# Fitting a helical minibinder to a thioredoxin-like protein

How can a small protein hold a surface where charged and oily groups lie side by side? The target, a thioredoxin-like protein from Streptomyces, presents a mostly helical site that mixes acidic side chains with leucines, an isoleucine and a few lysines. A binder must shelter the hydrocarbon while leaving the charges access to partners or water.

Target sequence: MTDSTPETPGSAPVVLDVWCELQCPDCHTALDDVRALRAHYGDRLDIRLRHFPLEKHKHAYAAAQAAEEAFEQGQGWPYVEAVLARTEELGERGERVLLDAARELGLDAEEFDTALIDGRHLLIVDADQAEGKAIGVTGTPTYVIDGERLDGGKSQDGLRARIQEIADRLLGA

Starting binder, 80 residues: ESVIERYEKLRAEMKEVSNEVHRAIFKSDLTPEEVEAQAEDPASDSDDEAVQTLRRFLKLRARRRALFPEYKAAKRAAAQ

Backbone model:
Amino acid sequence: MTDSTPETPGSAPVVLDVWCELQCPDCHTALDDVRALRAHYGDRLDIRLRHFPLEKHKHAYAAAQAAEEAFEQGQGWPYVEAVLARTEELGERGERVLLDAARELGLDAEEFDTALIDGRHLLIVDADQAEGKAIGVTGTPTYVIDGERLDGGKSQDGLRARIQEIADRLLGA
Amino acid sequence: ESVIERYEKLRAEMKEVSNEVHRAIFKSDLTPEEVEAQAEDPASDSDDEAVQTLRRFLKLRARRRALFPEYKAAKRAAAQ
């Protein structure tokens, strides 16, 4: 459990919350935008995964907990990307995909296996989902930056450009 | 029943109950934080489904924690 306060010299980073779940194919497509934004802004943009497991996706809740453990072990976004590349397989094989992705990234397998079942991440996932509902999230992915909610569940022209416009304004560019 | 079999059954039950917790929290009038606080308070006599299900999960977690060292030893012995 770490201090969540940003500590960037000269200015605080801009926060981009991405409400997402790991069995969602649209969230896989959204990774292109996430990668581009990360490459462009570096540590000036803090891109945060916020969990919103959809009821219709049987393994989304388990995958959210797995992602939190991967973040604890320092390989969060690589893990998220690995699982999102396998959404159909995740739907068919469930936990096996989650464990395979962890192993492929060299995560601590014993600790990861324990984290999938001992509930250490339940509250984080459920609290994220409750917050998402409260701010009007109804699907994934949904972006929030500077209080503005941007729905990305369907292709939207200009979504990345709008995010960049807001981020540039906040960073003084 | 071997230690390995007991652990694996417990693990499967914990997975099922955690999904039940999630579904019950989604339907509850309580926030996840309120569900957790009430489930952990022995003086609380809540009839909220999410609170009751989380209490059951927490008992399973305690049993899993107690069994885990024996499970690890048995797995090591079976591998060699």
């Amino acid at each position: 459990m770490t201090d969540s306060t940003p500590e960037t010299p000269g200015s605080a980073p801009v926060v981009l919350d991405v409400w997402c779940e790991l069995q969602c194919p649209d969230c896989h497509t959204a990774l292109d935008d996430v990668r581009a934004l990360r490459a462009h802004y570096g540590d000036r943009l803090d891109i945060r995964l916020r969990h919103f497991p959809l009821e219709k996706h049987k393994h989304a809740y388990a995958a959210a907990q797995a992602a939190e453990e991967a973040f604890e072990q320092g390989q969060g976004w690589p893990y998220v990307e690995a699982v999102l590349a396998r959404t159909e397989e995740l739907g068919e094989r469930g936990e096996r995909v989650l464990l395979d992705a962890a192993r492929e990234l060299g995560l601590d397998a014993e600790e990861f296996d324990t984290a999938l079942i001992d509930g250490r991440h339940l509250l984080i996932v459920d609290a994220d989902q409750a917050e998402g509902k409260a701010i009007g999230v109804t699907g994934t992915p949904t972006y929030v930056i500077d209080g503005e909610r941007l729905d990305g569940g369907k292709s939207q022209d200009g979504l990345r450009a709008r995010i960049q416009e807001i981020a540039d304004r906040l960073l003084g560019a | 029943e071997s230690v390995i079999e007991r652990y694996e059954k417990l693990r499967a039950e914990m997975k099922e109950v955690s999904n039940e917790v999630h579904r019950a929290i989604f339907k509850s009038d309580l926030t996840p934080e309120e569900v957790e606080a009430q489930a952990e308070d022995p003086a609380s006599d809540s009839d909220d489904e999410a609170v009751q299900t989380l209490r059951r999960f927490l008992k399973l977690r305690a049993r899993r924690r107690a069994l885990f060292p024996e499970y690890k030893a048995a797995k090591r012995a079976a591998a060699q």

The binder meets this site with three helices. Each candidate is made from the incumbent, the best design so far, and compared with it. All structures and changes in binding here come from computation, not measurement.

## R11N+F57Y

Would R11N+F57Y hurt the binder's grip? Yes, it is predicted to weaken binding greatly. In the incumbent, binder R11 on helix 1 forms salt bridges with target E95 and D113 and rests against I117, while binder F57 on helix 3 lies on target D118, G119 and L122. Asparagine gives up charge and reach, and tyrosine adds a hydroxyl. The candidate has no reliable pose, and this pairing cannot separate the effects.

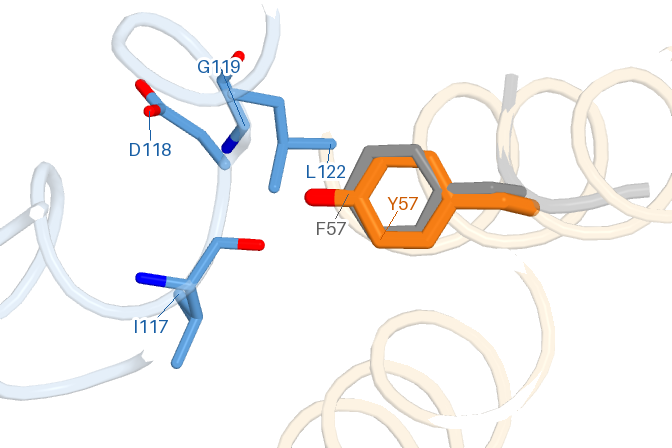
F57Y overlaid on the earlier pose near target I117, D118, G119 and L122, with the old side chain gray, the new one orange and target residues blue. Here and below, any dashes link polar atoms that lie close in one sampled model; some don't hold up in repeat predictions, and the text doesn't count them.

## E33Q

Does E33Q reduce the binder's hold? No, the computed hold is about the same. On helix 2, binder E33 only grazes target L123 and A127. The neutral glutamine settles against L123, and binder P32 gains contact with A127. The charge here seems to matter little, and the incumbent stays.

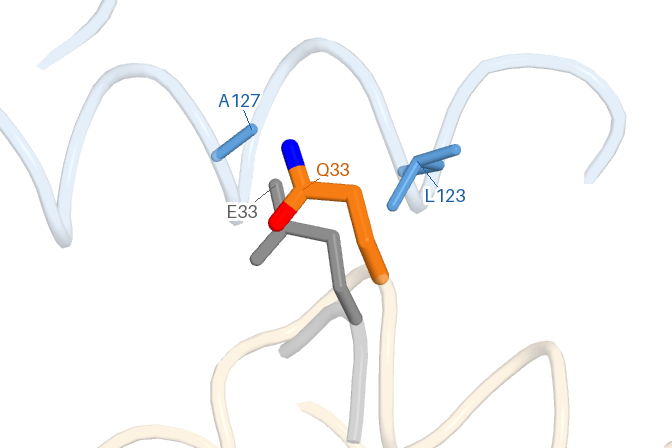
E33Q beside target L123 and A127.

## F57Y

Suppose F57Y stands alone. Is this a poorer binder? Yes, a far poorer one in the prediction, with no trustworthy pose. The added hydroxyl is therefore enough to cause trouble. Where the phenyl ring meets target D118, G119 and L122, there may be neither room nor a partner for it.

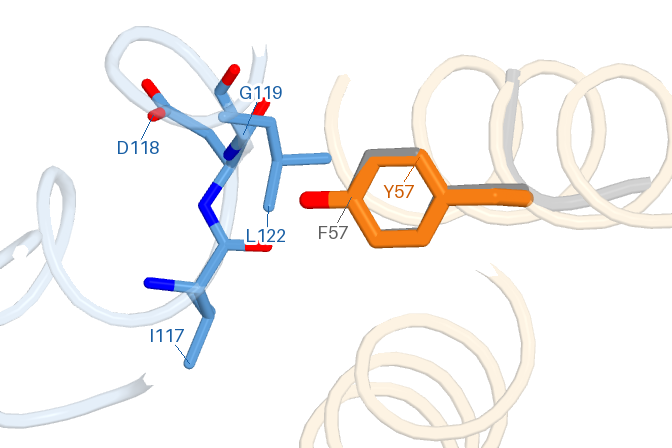
F57Y superimposed on the earlier pose, with target I117, D118, G119 and L122.

## F57W+F68L

Would F57W+F68L loosen the grip? Yes, modelled binding falls sharply. Tryptophan enlarges the ring over target G119, and leucine replaces the ring farther along helix 3 that leans on target E110. Crowding or lost surface could each contribute, but no dependable pose emerges to tell them apart.

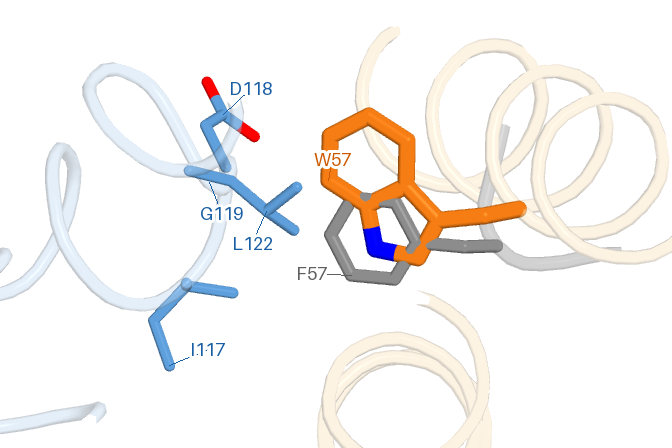
F57W near target I117, D118, G119 and L122.

## F26W+F57I

Does F26W+F57I weaken the hold? Yes, the predicted hold is reduced. On helix 1, binder W26 keeps the old ring's contacts with target Q129 and K133 and also reaches F52. Binder I57 merely brushes target I117 and D118, leaving G119 and L122. Binder M14 and V21 pick up packing nearby, yet the candidate still loses. The missing flat ring at 57 is a plausible cause, though neither mutation is isolated.

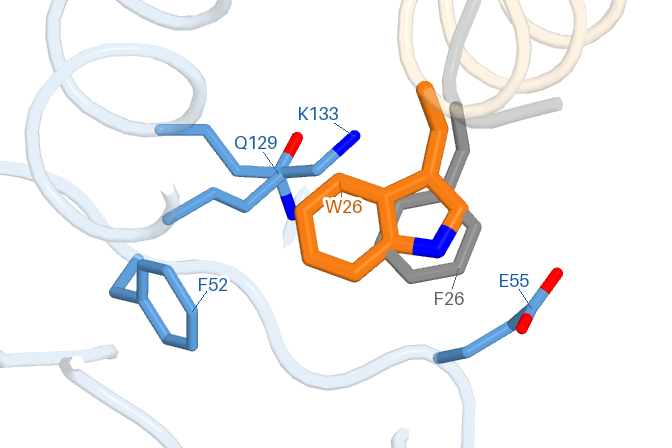
F26W among target F52, E55, Q129 and K133.

## H22T+F57L

Suppose H22T+F57L is present. Does binding suffer? Yes, it is expected to suffer badly, and the binder's placement becomes uncertain. Binder H22 on helix 1 rests on target Y61 and hydrogen-bonds to D126, a combination that threonine is probably too short to maintain. Leucine again removes the phenyl ring at binder position 57, so either mutation could be responsible.

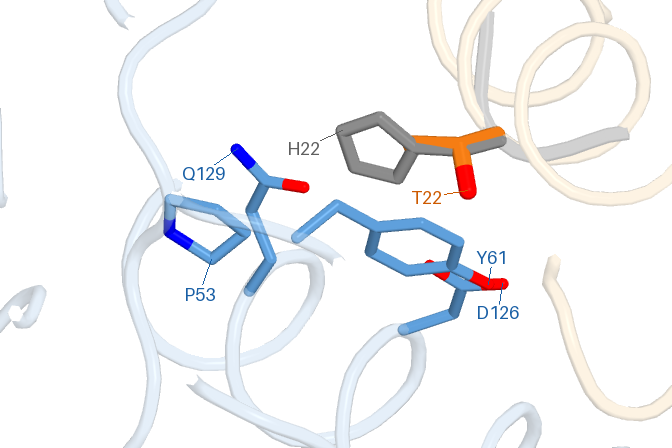
H22T laid onto the earlier pose near target P53, Y61, D126 and Q129.

## R64T

Would R64T hurt the grip? Yes, it is predicted to weaken binding. From helix 3, binder R64 hydrogen-bonds to target T114 and lies along T114 and I117. Threonine makes no lasting contact. New packing by binder H22 and E36 does not make up the difference, suggesting that arginine's length and polar tip are useful here.

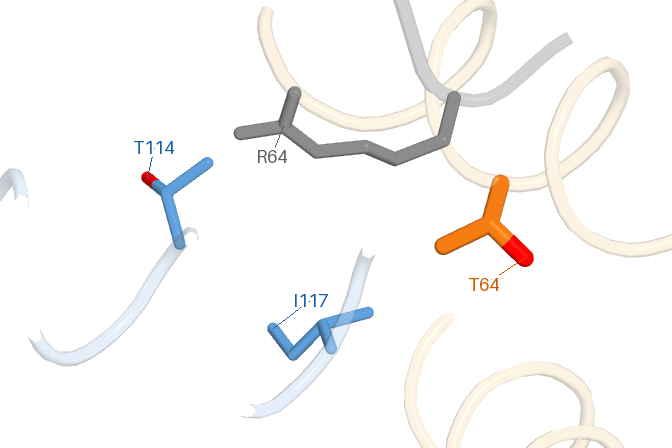
R64T beside target T114 and I117.

## M14A+I25R

Does M14A+I25R reduce the hold? Yes, the computed loss is large, and no convincing pose remains. Both positions lie on helix 1: binder M14 lightly touches target I117 and D118, and binder I25 sits against target D126. Arginine might seem a natural partner for that aspartate, but it may fit poorly, or alanine may leave a gap. The two cannot be distinguished.

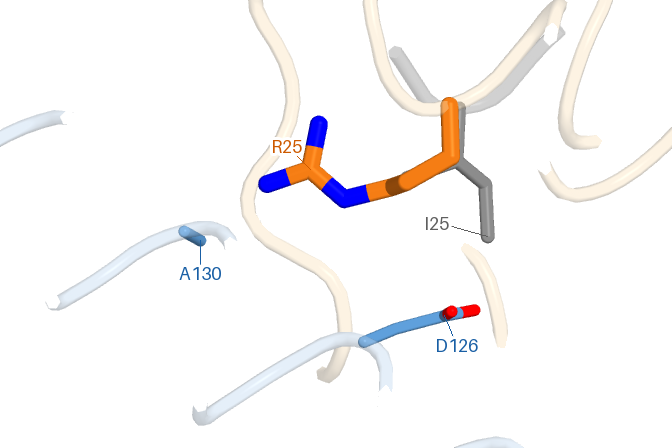
I25R near target D126 and A130.

## R11L

Suppose the binder carries R11L. Is it a poorer binder? Yes, a much poorer one by prediction. Leucine still packs against target I117 but cannot form the salt bridges to E95 and D113. Binder F57 also loses target L122, and binder R64 loses its hydrogen bond to target T114, while helix 2 gains some packing. Hydrocarbon alone appears insufficient at position 11, which points to the positive charge.

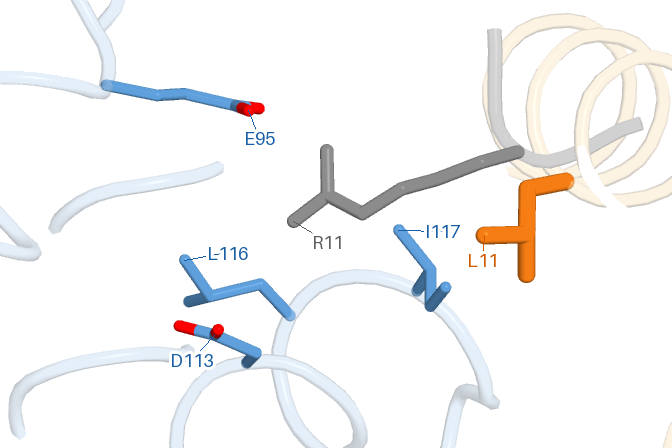
R11L with target E95, D113, L116 and I117.

## N19F+F26R

Would N19F+F26R hurt the grip? No, it is predicted to improve it. Binder R26 trades the ring's packing on target Q129 and K133 for a salt bridge to E55 and a hydrogen bond to Q129, although its charge sits near the similarly charged K133. Also on helix 1, binder N19 only skims target Y61, and its replacement has no stable contact in this model. Binder F57 loses its contact with target L122. The new salt bridge is the likeliest benefit, but neither mutation is tested alone. This candidate becomes the incumbent, carrying both forward.

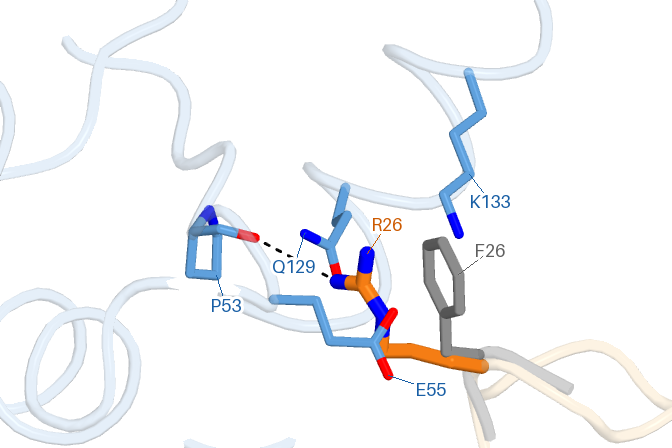
F26R among target P53, E55, Q129 and K133.

## P32K+E36S

Does P32K+E36S weaken the hold? Yes, the modelled hold drops steeply, with no reliable pose. On helix 2, binder P32 nestles against target D126 and A130, while binder E36 just reaches target L123. Lysine replaces a compact, rigid ring with a long, flexible chain, and serine shortens position 36. Either might disturb the seating of this helix.

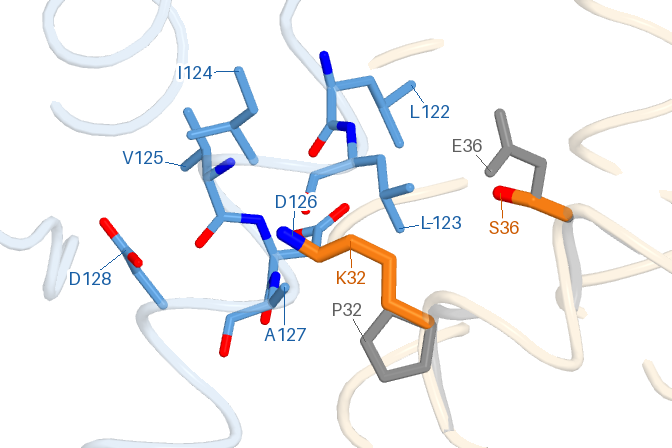
P32K+E36S overlaid on the earlier pose, along target residues L122 to D128.

## K15S

Suppose K15S is introduced. Does binding decline? Yes, the predicted decline is severe, and the pose is unresolved. Binder K15, one turn from R11 on helix 1, forms a salt bridge with target E95 and lies against E95 and I117. Short, neutral serine probably supplies neither the charge pairing nor the packing.

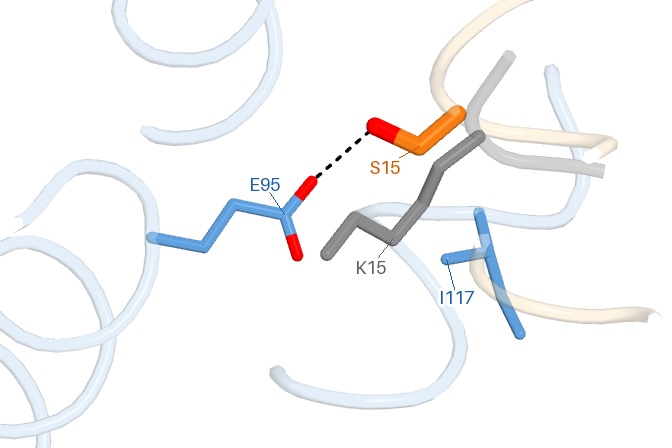
K15S near target E95 and I117.

## K72M

Would K72M loosen the grip? Yes, it is expected to weaken binding greatly, leaving no credible pose. Binder K72 on helix 3 rests against target E110 and forms a salt bridge with it. Methionine offers similar length without the charge, so the charge is probably what matters.

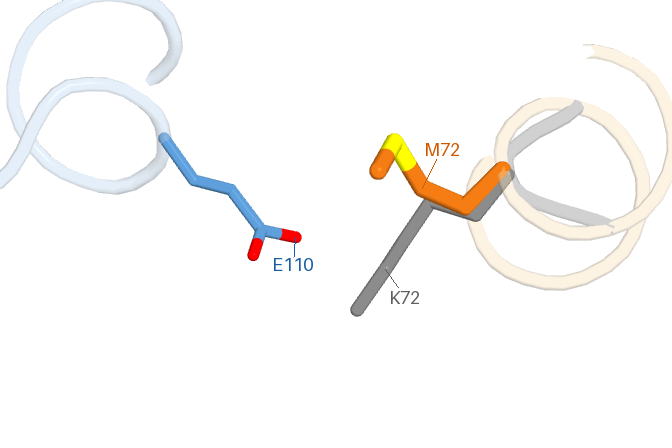
K72M superimposed on the earlier pose beside target E110.

## P32I

Does P32I reduce the hold? Yes, the computed reduction is large, and the binder cannot be placed with confidence. Isoleucine keeps the position nonpolar, so hydrophobicity is apparently not enough against target D126 and A130. Proline's compact shape, or its constraint on the start of helix 2, may be what both isoleucine and lysine lack.

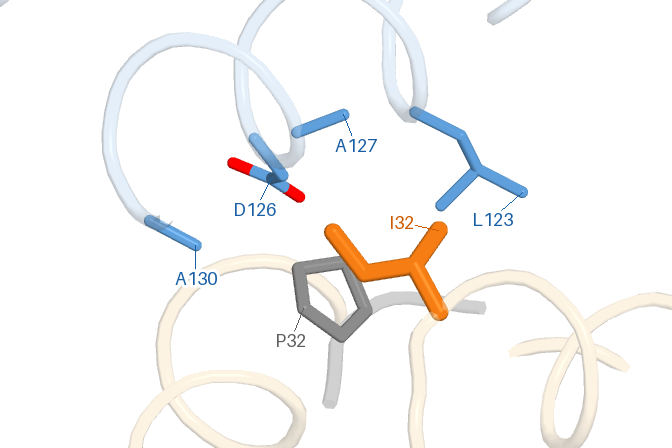
P32I near target L123, D126, A127 and A130.

## R11D+R61K

Suppose the binder has R11D+R61K. Is it a poorer binder? Yes, a far poorer one in the model, without a dependable pose. Aspartate puts a negative charge where binder R11 pairs with target E95 and D113. On helix 3, binder R61 lies against target D118 and hydrogen-bonds to its backbone; lysine keeps the charge but changes the bonding geometry. Repulsion at 11 could suffice, so lysine's own effect is unknown.

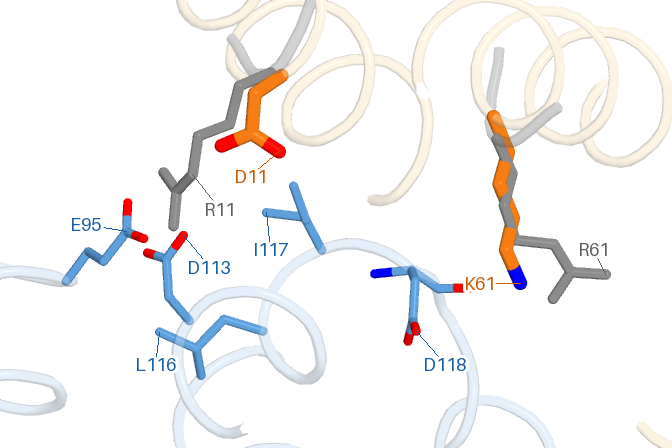
R11D+R61K laid onto the earlier pose with target E95, D113, L116, I117 and D118.

## R11Q+R61H

Would R11Q+R61H hurt the grip? Yes, predicted binding weakens drastically, and the pose is again uncertain. Glutamine can donate hydrogen bonds but cannot form salt bridges with target E95 and D113, and histidine may fall short of the target D118 backbone. The loss fits a need for positive charge at binder position 11, though both mutations may contribute.

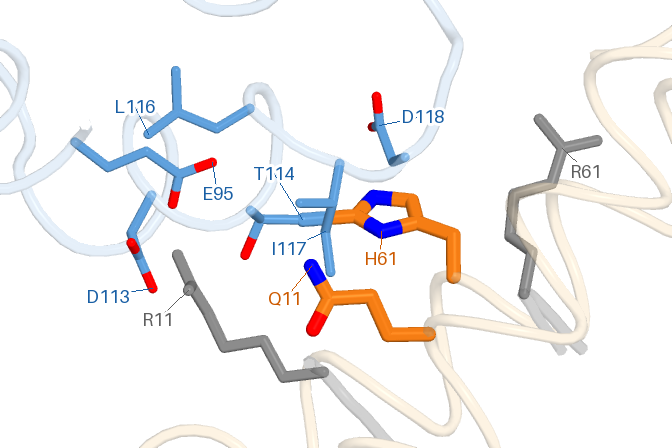
R11Q+R61H near target E95, D113, T114, L116, I117 and D118.

## F68Y

Does F68Y reduce the hold? No, the predicted hold becomes firmer. Binder F68 simply leans on target E110, whereas tyrosine hydrogen-bonds to it. Unlike at position 57, the hydroxyl finds an acceptor, which probably explains the gain. Packing also shifts: binder M14 gains target I117 and binder H22 gains target L122 and D126, while binder K15, P32 and E33 lose some contact. The mutation joins the incumbent.

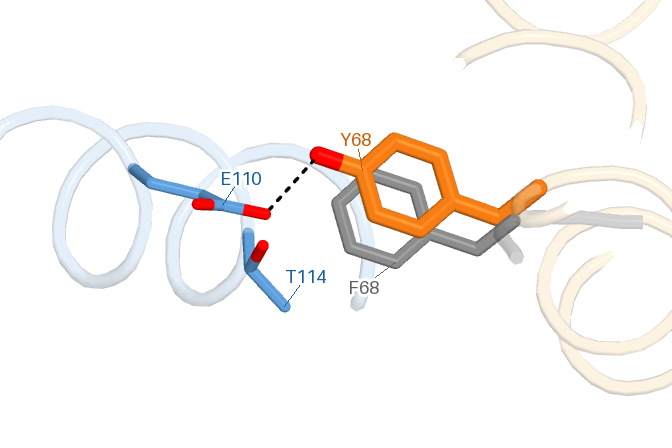
F68Y beside target E110 and T114.

## R61A

Suppose R61A is present. Does binding suffer? Yes, the computed loss is large. Alanine gives up the packing and backbone hydrogen bond at target D118, keeps no consistent contact, and the binder adopts a different pose. Binder R61 thus seems to help fix the orientation, and the incumbent stays.

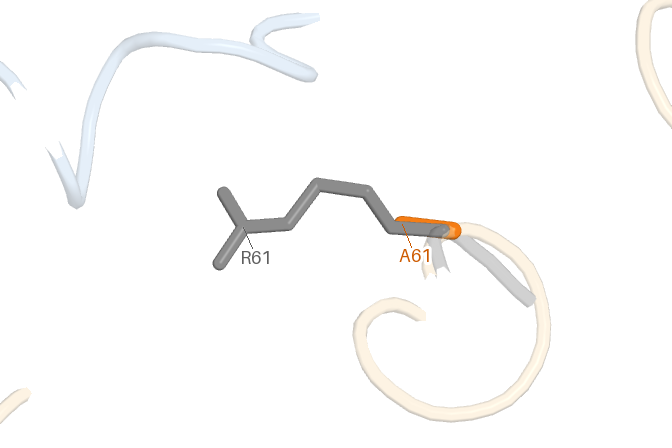
R61A with the old binder laid onto the new pose, where no target residue is close enough to be drawn.

## What this target wants

The best design carries N19F+F26R+F68Y. It is predicted to bind far better than the start, with a confidently modelled interface.

Final sequence: ESVIERYEKLRAEMKEVSFEVHRAIRKSDLTPEEVEAQAEDPASDSDDEAVQTLRRFLKLRARRRALYPEYKAAKRAAAQ

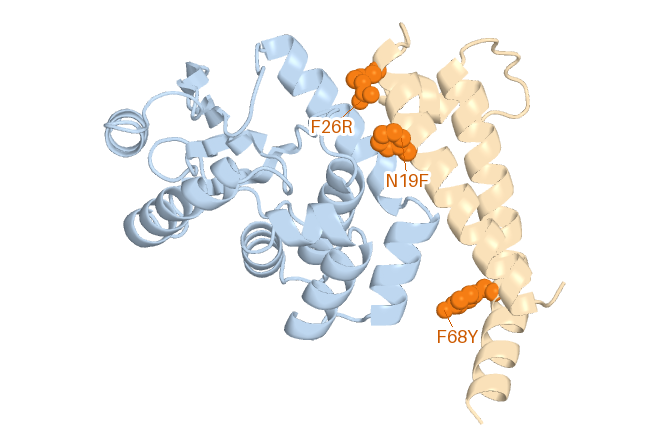
The final complex, with the target pale blue, the binder pale orange and the side chains that differ from the start as orange spheres.

The predictions favor long, positive side chains facing the target's acids: binder R11 at target E95 and D113, binder K15 at target E95, and binder K72 at target E110. Binder R61 bonds to the backbone of target D118, whose side chain pairs with binder R64 and R65 in the final model. A tyrosine at binder position 68 adds a hydrogen bond to target E110.

Elsewhere they favor a particular shape: phenylalanine at binder position 57 over target D118 and G119, and proline at 32 against target D126 and A127. The evidence is less direct, coming only from paired mutations, for binder H22 and I25 at target D126, binder R26 at target E55, and binder F19, which rests on target Y61 in the final model.

Binder position 33 appears to tolerate losing its charge. The predictions argue against neutralizing 11, 15 or 72, shortening 61 or 64, replacing the proline at 32, or altering the ring at 57, even by a single hydroxyl.